Point mutations in a minibinder against the probable glycine cleavage system H protein

The target was the probable glycine cleavage system H protein, with the sequence: MSFDVPDDRGYMESHEWASDEGGTARVGISDFAQDELGDIVFVEFPDEGAEIAHDEQLGVVESIKAVSDLYSPVSGTVTATNDELLDAPELLNDDPYGEGWLVEVDLADESGLDELLSADEYRDQIE

The starting design was a minibinder of 65 residues: PEPLIEQILRLIRRAIRAGREAALRARIVNRLYLRYLESGGDEVLRREVEAAIREVSRFIERLAQ

The two are predicted to dock like this:
């Protein structure tokens, strides 16, 4: 019960989160996910302008012990990528909810955020 | 002797600082290391990982010239 789970965003069962920024969403991975992965060494995410859909593969995260696919919590168009992760992928370990964000997405349908797990629901899953 | 996991981590960090081409090569080495782990420590894969580390290290050194 030591993992941080902020109350201000939604979660996927696959451990991605989406934080609503008023028509756009920021996407990342949870504290639980970074801990399970261990030292993260590479990350892939789509280019700006890419169209992504809820529950479709967003990218890949690679650690010294595993490779995991990342799935999108939202549908829309990628408007920004966190290119700092290309030089410092350990930000995903160090600050998964802050500086370790992956992409920002211009939402096709804001109501899709309501289908994500709440922090309480997600907390129950990882306990 | 330095553990293989520490050699790989040091290589990856060097490769990322050296540039995209080196980072991509180090990524391939990490994938080979993951296969070694999945095998439960196969000695042939260990030697292949060690050789790959040396190859990428040499590539990084050439970029510095």
């Amino acid at each position: 019960m030591s993992f941080d789970v902020p109350d201000d965003r939604g979660y996927m069962e696959s451990h991605e989160w989406a934080s609503d920024e008023g028509g756009t969403a920021r996407v990342g991975i949870s504290d639980f996910a970074q801990d399970e992965l261990g030292d993260i060494v590479f990350v892939e995410f789509p280019d700006e302008g890419a169209e992504i859909a809820h529950d479709e593969q967003l990218g890949v995260v690679e650690s010294i012990k595993a490779v995991s696919d990342l799935y999108s919590p939202v549908s829309g168009t990628v408007t920004a990528t966190n290119d700092e992760l290309l030089d410092a992928p350990e930000l995903l370990n160090d600050d998964p909810y802050g500086e370790g964000w992956l992409v920002e997405v211009d939402l096709a349908d804001e109501s899709g955020l309501d289908e994500l797990l709440s922090a309480d629901e997600y907390r129950d899953q990882i306990e | 002797p330095e553990p293989l996991i520490e050699q790989i981590l040091r290589l990856i960090r060097r490769a990322i600082r050296a540039g995209r081409e080196a980072a991509l090569r180090a990524r391939i080495v990490n994938r080979l290391y993951l296969r070694y782990l999945e095998s439960g420590g196969d000695e042939v894969l260990r030697r292949e990982v060690e050789a790959a580390i040396r190859e990428v290290s040499r590539f990084i050194e050439r970029l510095a010239q």

All structures and effects on binding were computed, not measured, and each outcome reflects how a structure prediction model rated the interface.

The first variant carried I12M, in helix 1 of the binder, and ranked far worse than the starting design. I12 had rested against V41 and F42, two hydrophobic residues on a target strand, whereas with methionine the binder could not be placed with confidence. Methionine is also hydrophobic, so the loss suggested that shape mattered, with compact, branched isoleucine fitting better than a longer, flexible chain. The starting design remained the incumbent, the best design so far.

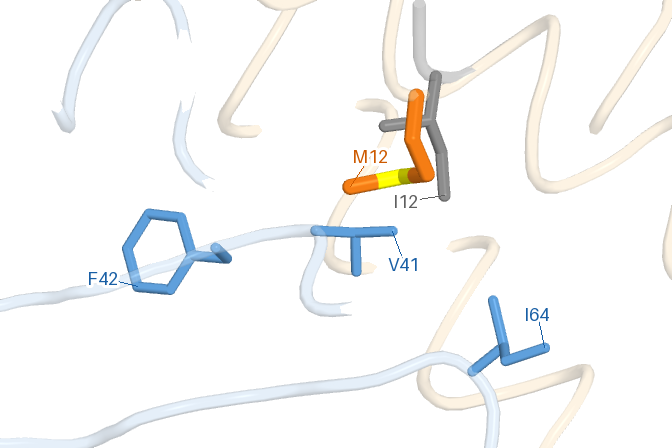
I12M beside target V41, F42 and I64, with the old side chain in gray, the new one in orange and target residues in blue. Dashes in these pictures mark polar contacts in a single prediction; the text counts only contacts that most of the models share.

I16E, one turn further along helix 1, ranked worse than the incumbent. The isoleucine had packed against D87 and P89 in a helical part of the target, and the variant had no reliable pose. A likely explanation was that glutamate removed a nonpolar partner for the proline ring while bringing a negative charge close to D87.

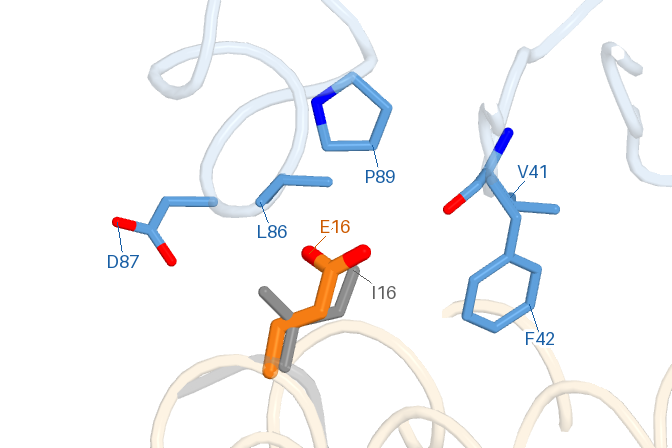
I16E laid onto the earlier design's pose, near target F42, D87 and P89.

The helix 1 mutation L9F was inferior by the score. L9 had lain against the target loop residues D39 and I64, but no dependable arrangement of the complex emerged with phenylalanine. The aromatic ring preserved hydrophobic character and may simply have been too broad and rigid for the space that leucine occupied.

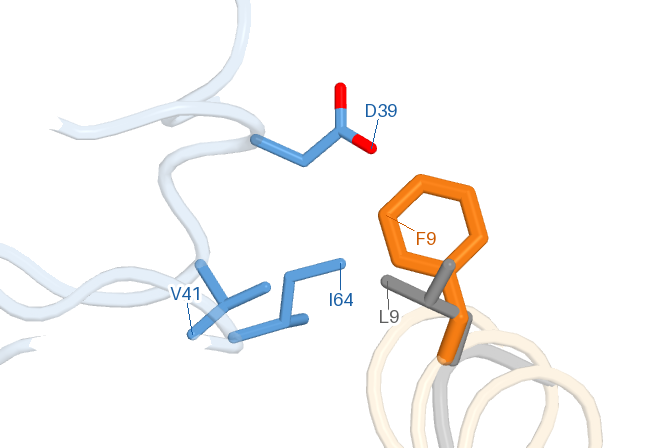
L9F with target D39, V41 and I64.

With I16K, the design ranked far worse. The packing of I16 on target D87 and P89 gave way to an uncertain pose, even though lysine could in principle have paired with the aspartate. Since both charges had now fared poorly here, the loss of isoleucine's nonpolar bulk seemed a better explanation than charge repulsion alone.

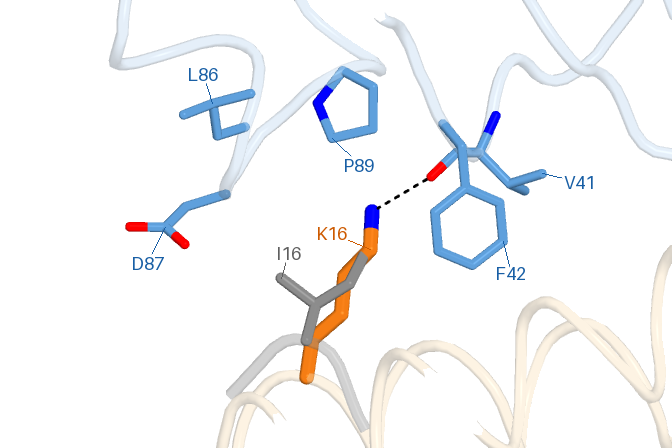
I16K with target V41, F42, L86, D87 and P89.

I8V shortened a helix 1 side chain by one carbon, and the variant ranked far better. I8 had made no consistent contact with the target, whereas V8 packed against target I64. Binder I16 also gained a contact with target F42. The smaller residue may have let the helix settle more closely along the hydrophobic surface, which would account for a change two turns away. This variant became the incumbent.

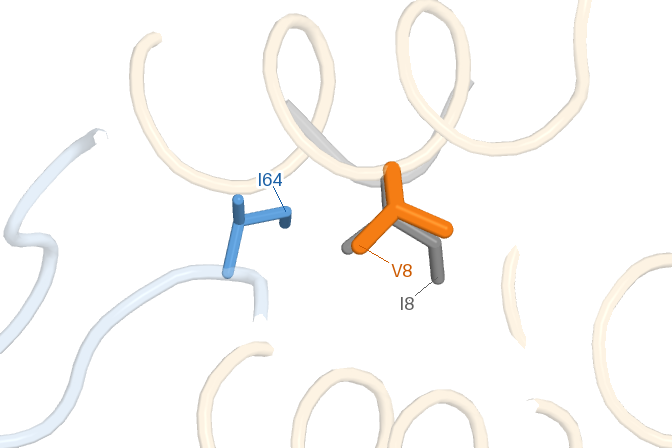
I8V beside target I64.

Adding Y33F, in helix 2, gave a design expected to be a stronger binder. Both rings packed on target I64, so the mutation kept that contact and removed only a hydroxyl group, which may have been poorly suited to a nonpolar neighbor. A salt bridge also appeared between binder R13 and target D39, although the local contacts did not explain why. Y33F was carried forward with I8V.

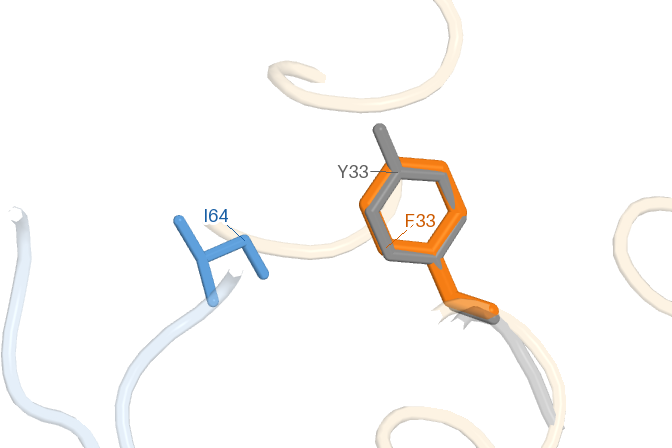
Y33F beside target I64.

At the same position, F33I ranked worse. Where phenylalanine had packed against target I64, isoleucine only grazed it, and binder N30 lost a hydrogen bond that it made to target E62 in the incumbent. Hydrophobicity alone appeared insufficient, as the shorter side chain probably lacked the reach and broad face of the ring. F33 was retained.

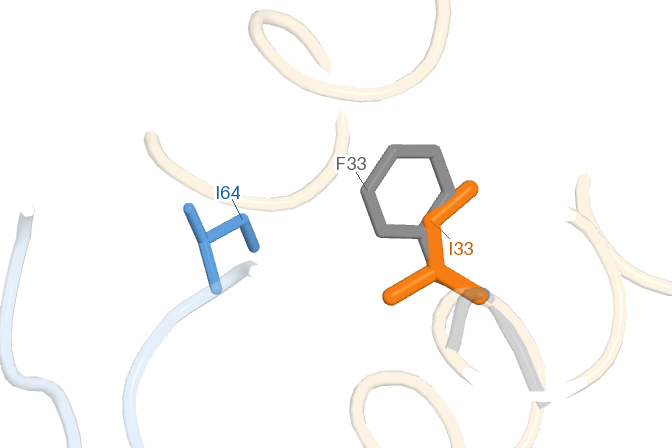
F33I beside target I64.

The I12N variant was far inferior to the incumbent by the score. In place of the packing between I12 and target V41 and F42, the prediction offered no trustworthy pose. Asparagine is close to isoleucine in size, but its amide needs hydrogen bonds that those side chains cannot supply. Together with I12M, this suggested that position 12 required both nonpolar chemistry and a particular shape.

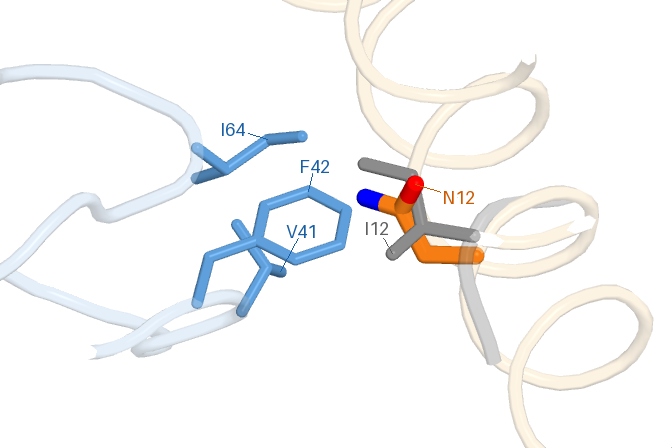
I12N laid onto the earlier design's pose, with target V41, F42 and I64.

E38A, in helix 2, left the ranking essentially unchanged. Neither glutamate nor alanine made a persistent contact with the target, so removing the charge presumably cost the interface little and offered it little. The mutation was not kept.

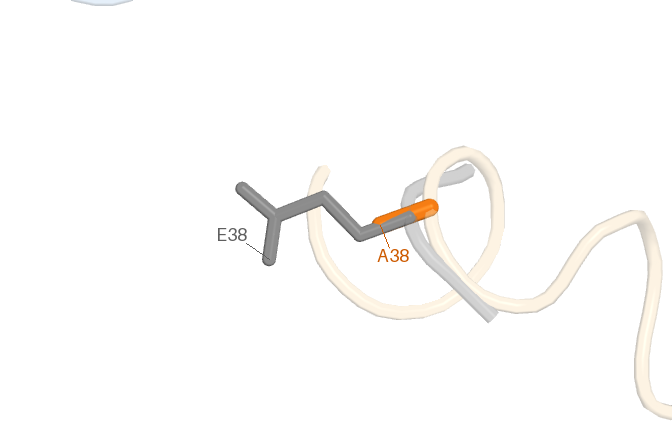
E38A, with no target residue near enough to be drawn.

The helix 2 mutation L34D produced what was predicted to be a much weaker binder. In the incumbent, L34 leaned against target K65, but with aspartate the binder's placement became uncertain. A nearby lysine can look like an invitation to add an acid, yet much of its side chain is hydrocarbon. Leucine probably used that nonpolar surface, which a short, charged aspartate could not cover.

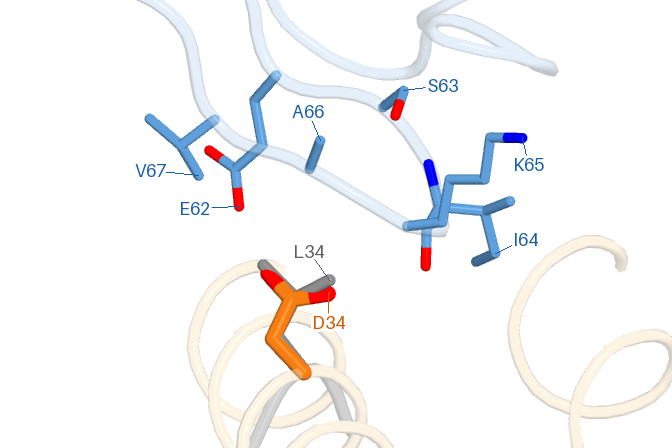
L34D laid onto the earlier design's pose, alongside target E62 through V67, including K65.

I5D, near the start of helix 1, ranked better. I5 had packed on target I64, and aspartate made only glancing contact with it. Binder V8 also lost its contact with I64, while L9 regained one that had lapsed since the starting design. This shift in packing may have been favorable, and an acidic residue near the amino terminus can also stabilize a helix, but the contacts did not settle the cause. The incumbent now carried I5D/I8V/Y33F.

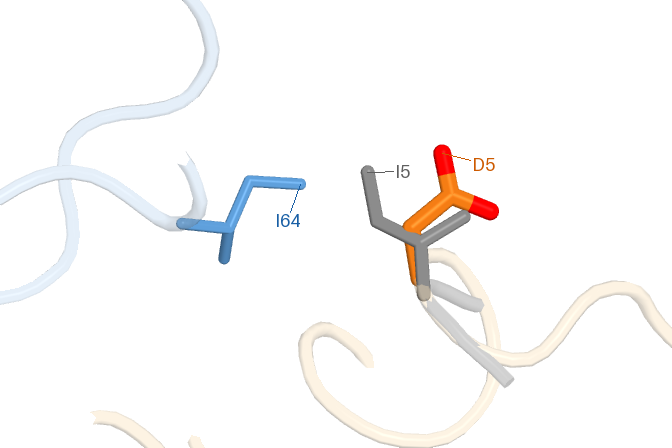
I5D beside target I64.

L37F, in helix 2, ranked far worse than this new incumbent. Leucine had packed against target K65, which the larger phenylalanine scarcely reached. Binder L9 lost its packing on target I64 and N30 lost its hydrogen bond to target E62, although V8 and R27 gained packing on those two residues, respectively. The pattern suggested that the ring fitted poorly and shifted both helices on the target.

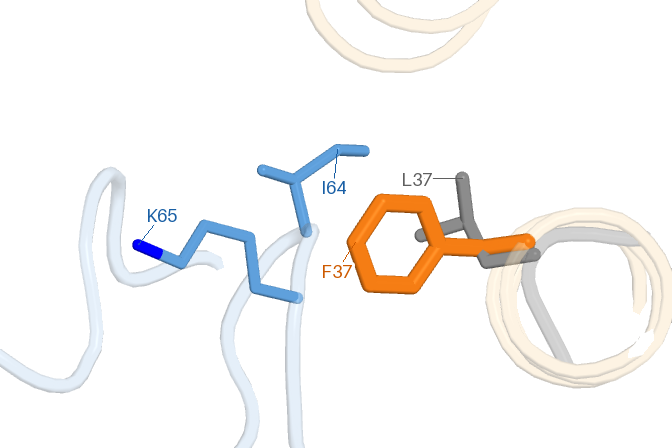
L37F with target I64 and K65.

Reversing a charge in helix 1 with R13E made the design far inferior by the score. R13 had formed a salt bridge with target D39, whereas glutamate found no lasting partner and was probably repelled by this acidic surface. The packing of binder I16 on target F42 and the hydrogen bond from binder N30 to target E62 also disappeared. New packing between binder R27 and E62 evidently did not compensate.

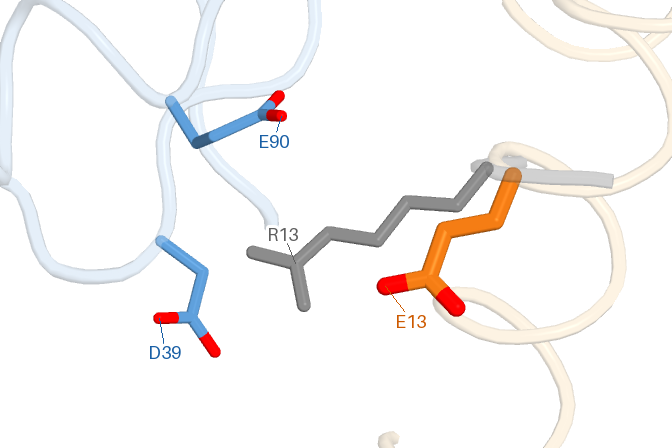
R13E with target D39 and E90.

The N30L variant, altered in helix 2, was expected to be a weaker binder. N30 had made hydrogen bonds to target E62 and the backbone of S63, and leucine replaced them with packing on target F42 and I64. Elsewhere in the binder, V8 took over from L9 against I64, and R31 stopped packing on E62. The added hydrophobic contact seemed to be worth less than the directional bonds it displaced.

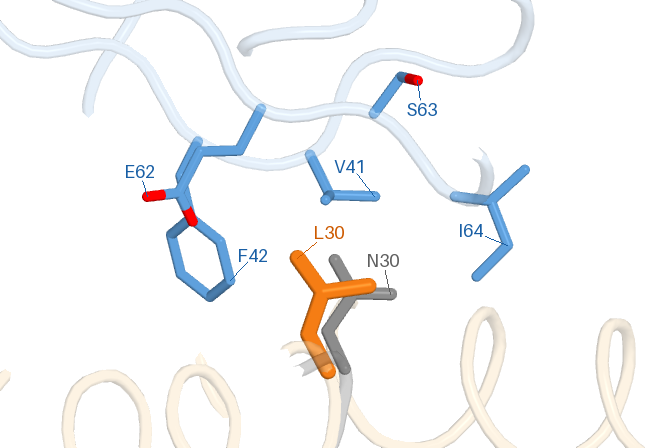
N30L among target F42, E62, S63 and I64.

Trimming a helix 1 side chain with I16A gave a far worse ranking. In the incumbent, I16 spanned target F42, D87 and P89, and without it the model found no convincing pose. Alanine favors helices and carries no charge, so this result strengthened the inference from I16E and I16K that the site depended on a substantial nonpolar side chain.

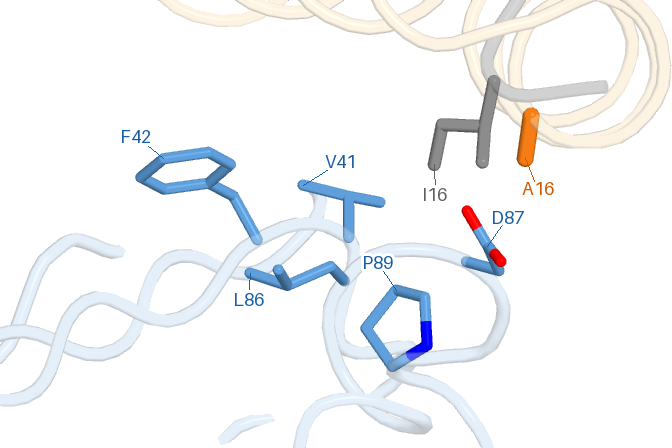
I16A near target F42, D87 and P89.

F33R ranked far worse than the incumbent. Arginine still packed on target I64, as phenylalanine had, and even added a hydrogen bond to its backbone. On helix 1, however, L9 lost its packing on target I64, R13 its salt bridge with target D39, and I16 its packing on target F42, while only V8 gained a contact, with I64. As with tyrosine and isoleucine, the comparison suggested that a wholly nonpolar ring seated the binder better.

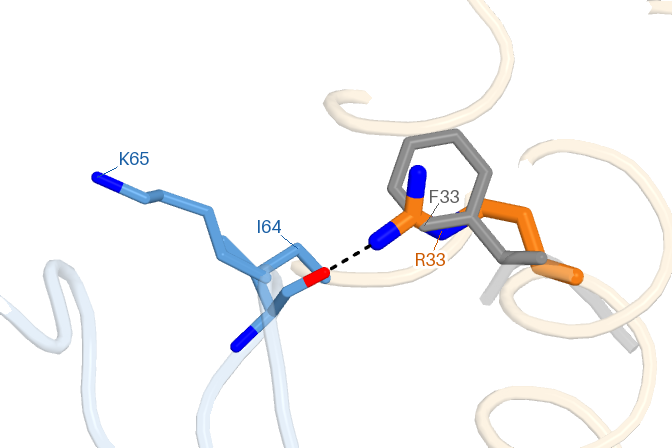
F33R with target I64 and K65.

With L9N, the design was predicted to be a much weaker binder. L9 had packed against target D39 and I64, and the asparagine variant could not be positioned reliably. A small polar amide was presumably a poor substitute for leucine against I64. Taken with L9F, the result pointed to a preference for a medium-sized aliphatic residue.

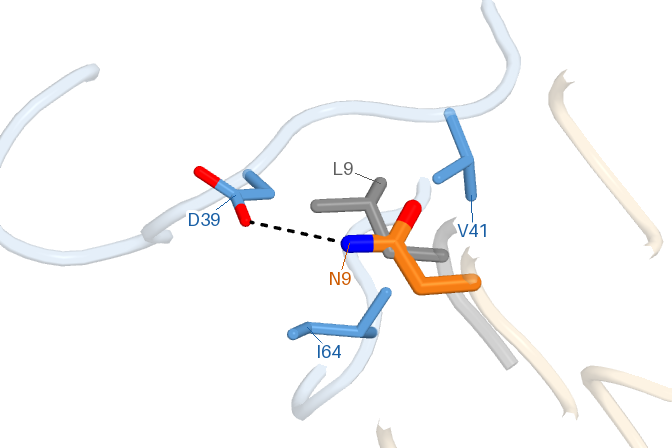
L9N with target D39, V41 and I64.

The best design overall was I5D/I8V/Y33F, which ranked far better than the starting design and had a confidently predicted interface. Its sequence was: PEPLDEQVLRLIRRAIRAGREAALRARIVNRLFLRYLESGGDEVLRREVEAAIREVSRFIERLAQ

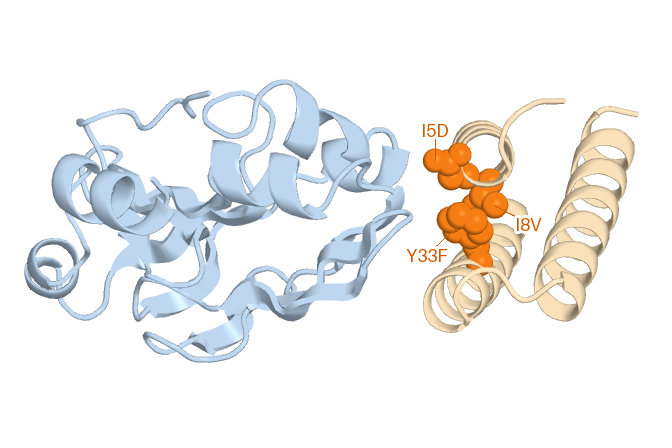
The final complex, with the target in pale blue, the binder in pale orange and the side chains changed by I5D/I8V/Y33F as orange spheres.

The predictions favored a binder that covered the target's V41, F42, I64 and P89 with closely fitted nonpolar side chains. On helix 1, that meant leucine at position 9 and isoleucine at 12 and 16. On helix 2, it meant phenylalanine at 33 against target I64, and leucines at 34 and 37 against target K65, with L34 also reaching A66. At the edge of this patch, aspartate at binder position 5 and valine at 8 were each preferred to isoleucine, while alanine at 38 made no appreciable difference.

Around this core, the favored design met the target's acidic residues with complementary polar groups. Binder R13 paired with target D39, and binder N30 formed hydrogen bonds to target E62 and the S63 backbone. Binder R27 made salt bridges with target E44 and E62, and binder R31 with E62, although neither arginine was varied. The predictions argued against putting charged or polar residues in the hydrophobic core, shrinking positions 16 or 33, substituting methionine at 12 or phenylalanine at 9 or 37, reversing the charge at 13, and trading the hydrogen bonds at 30 for nonpolar packing.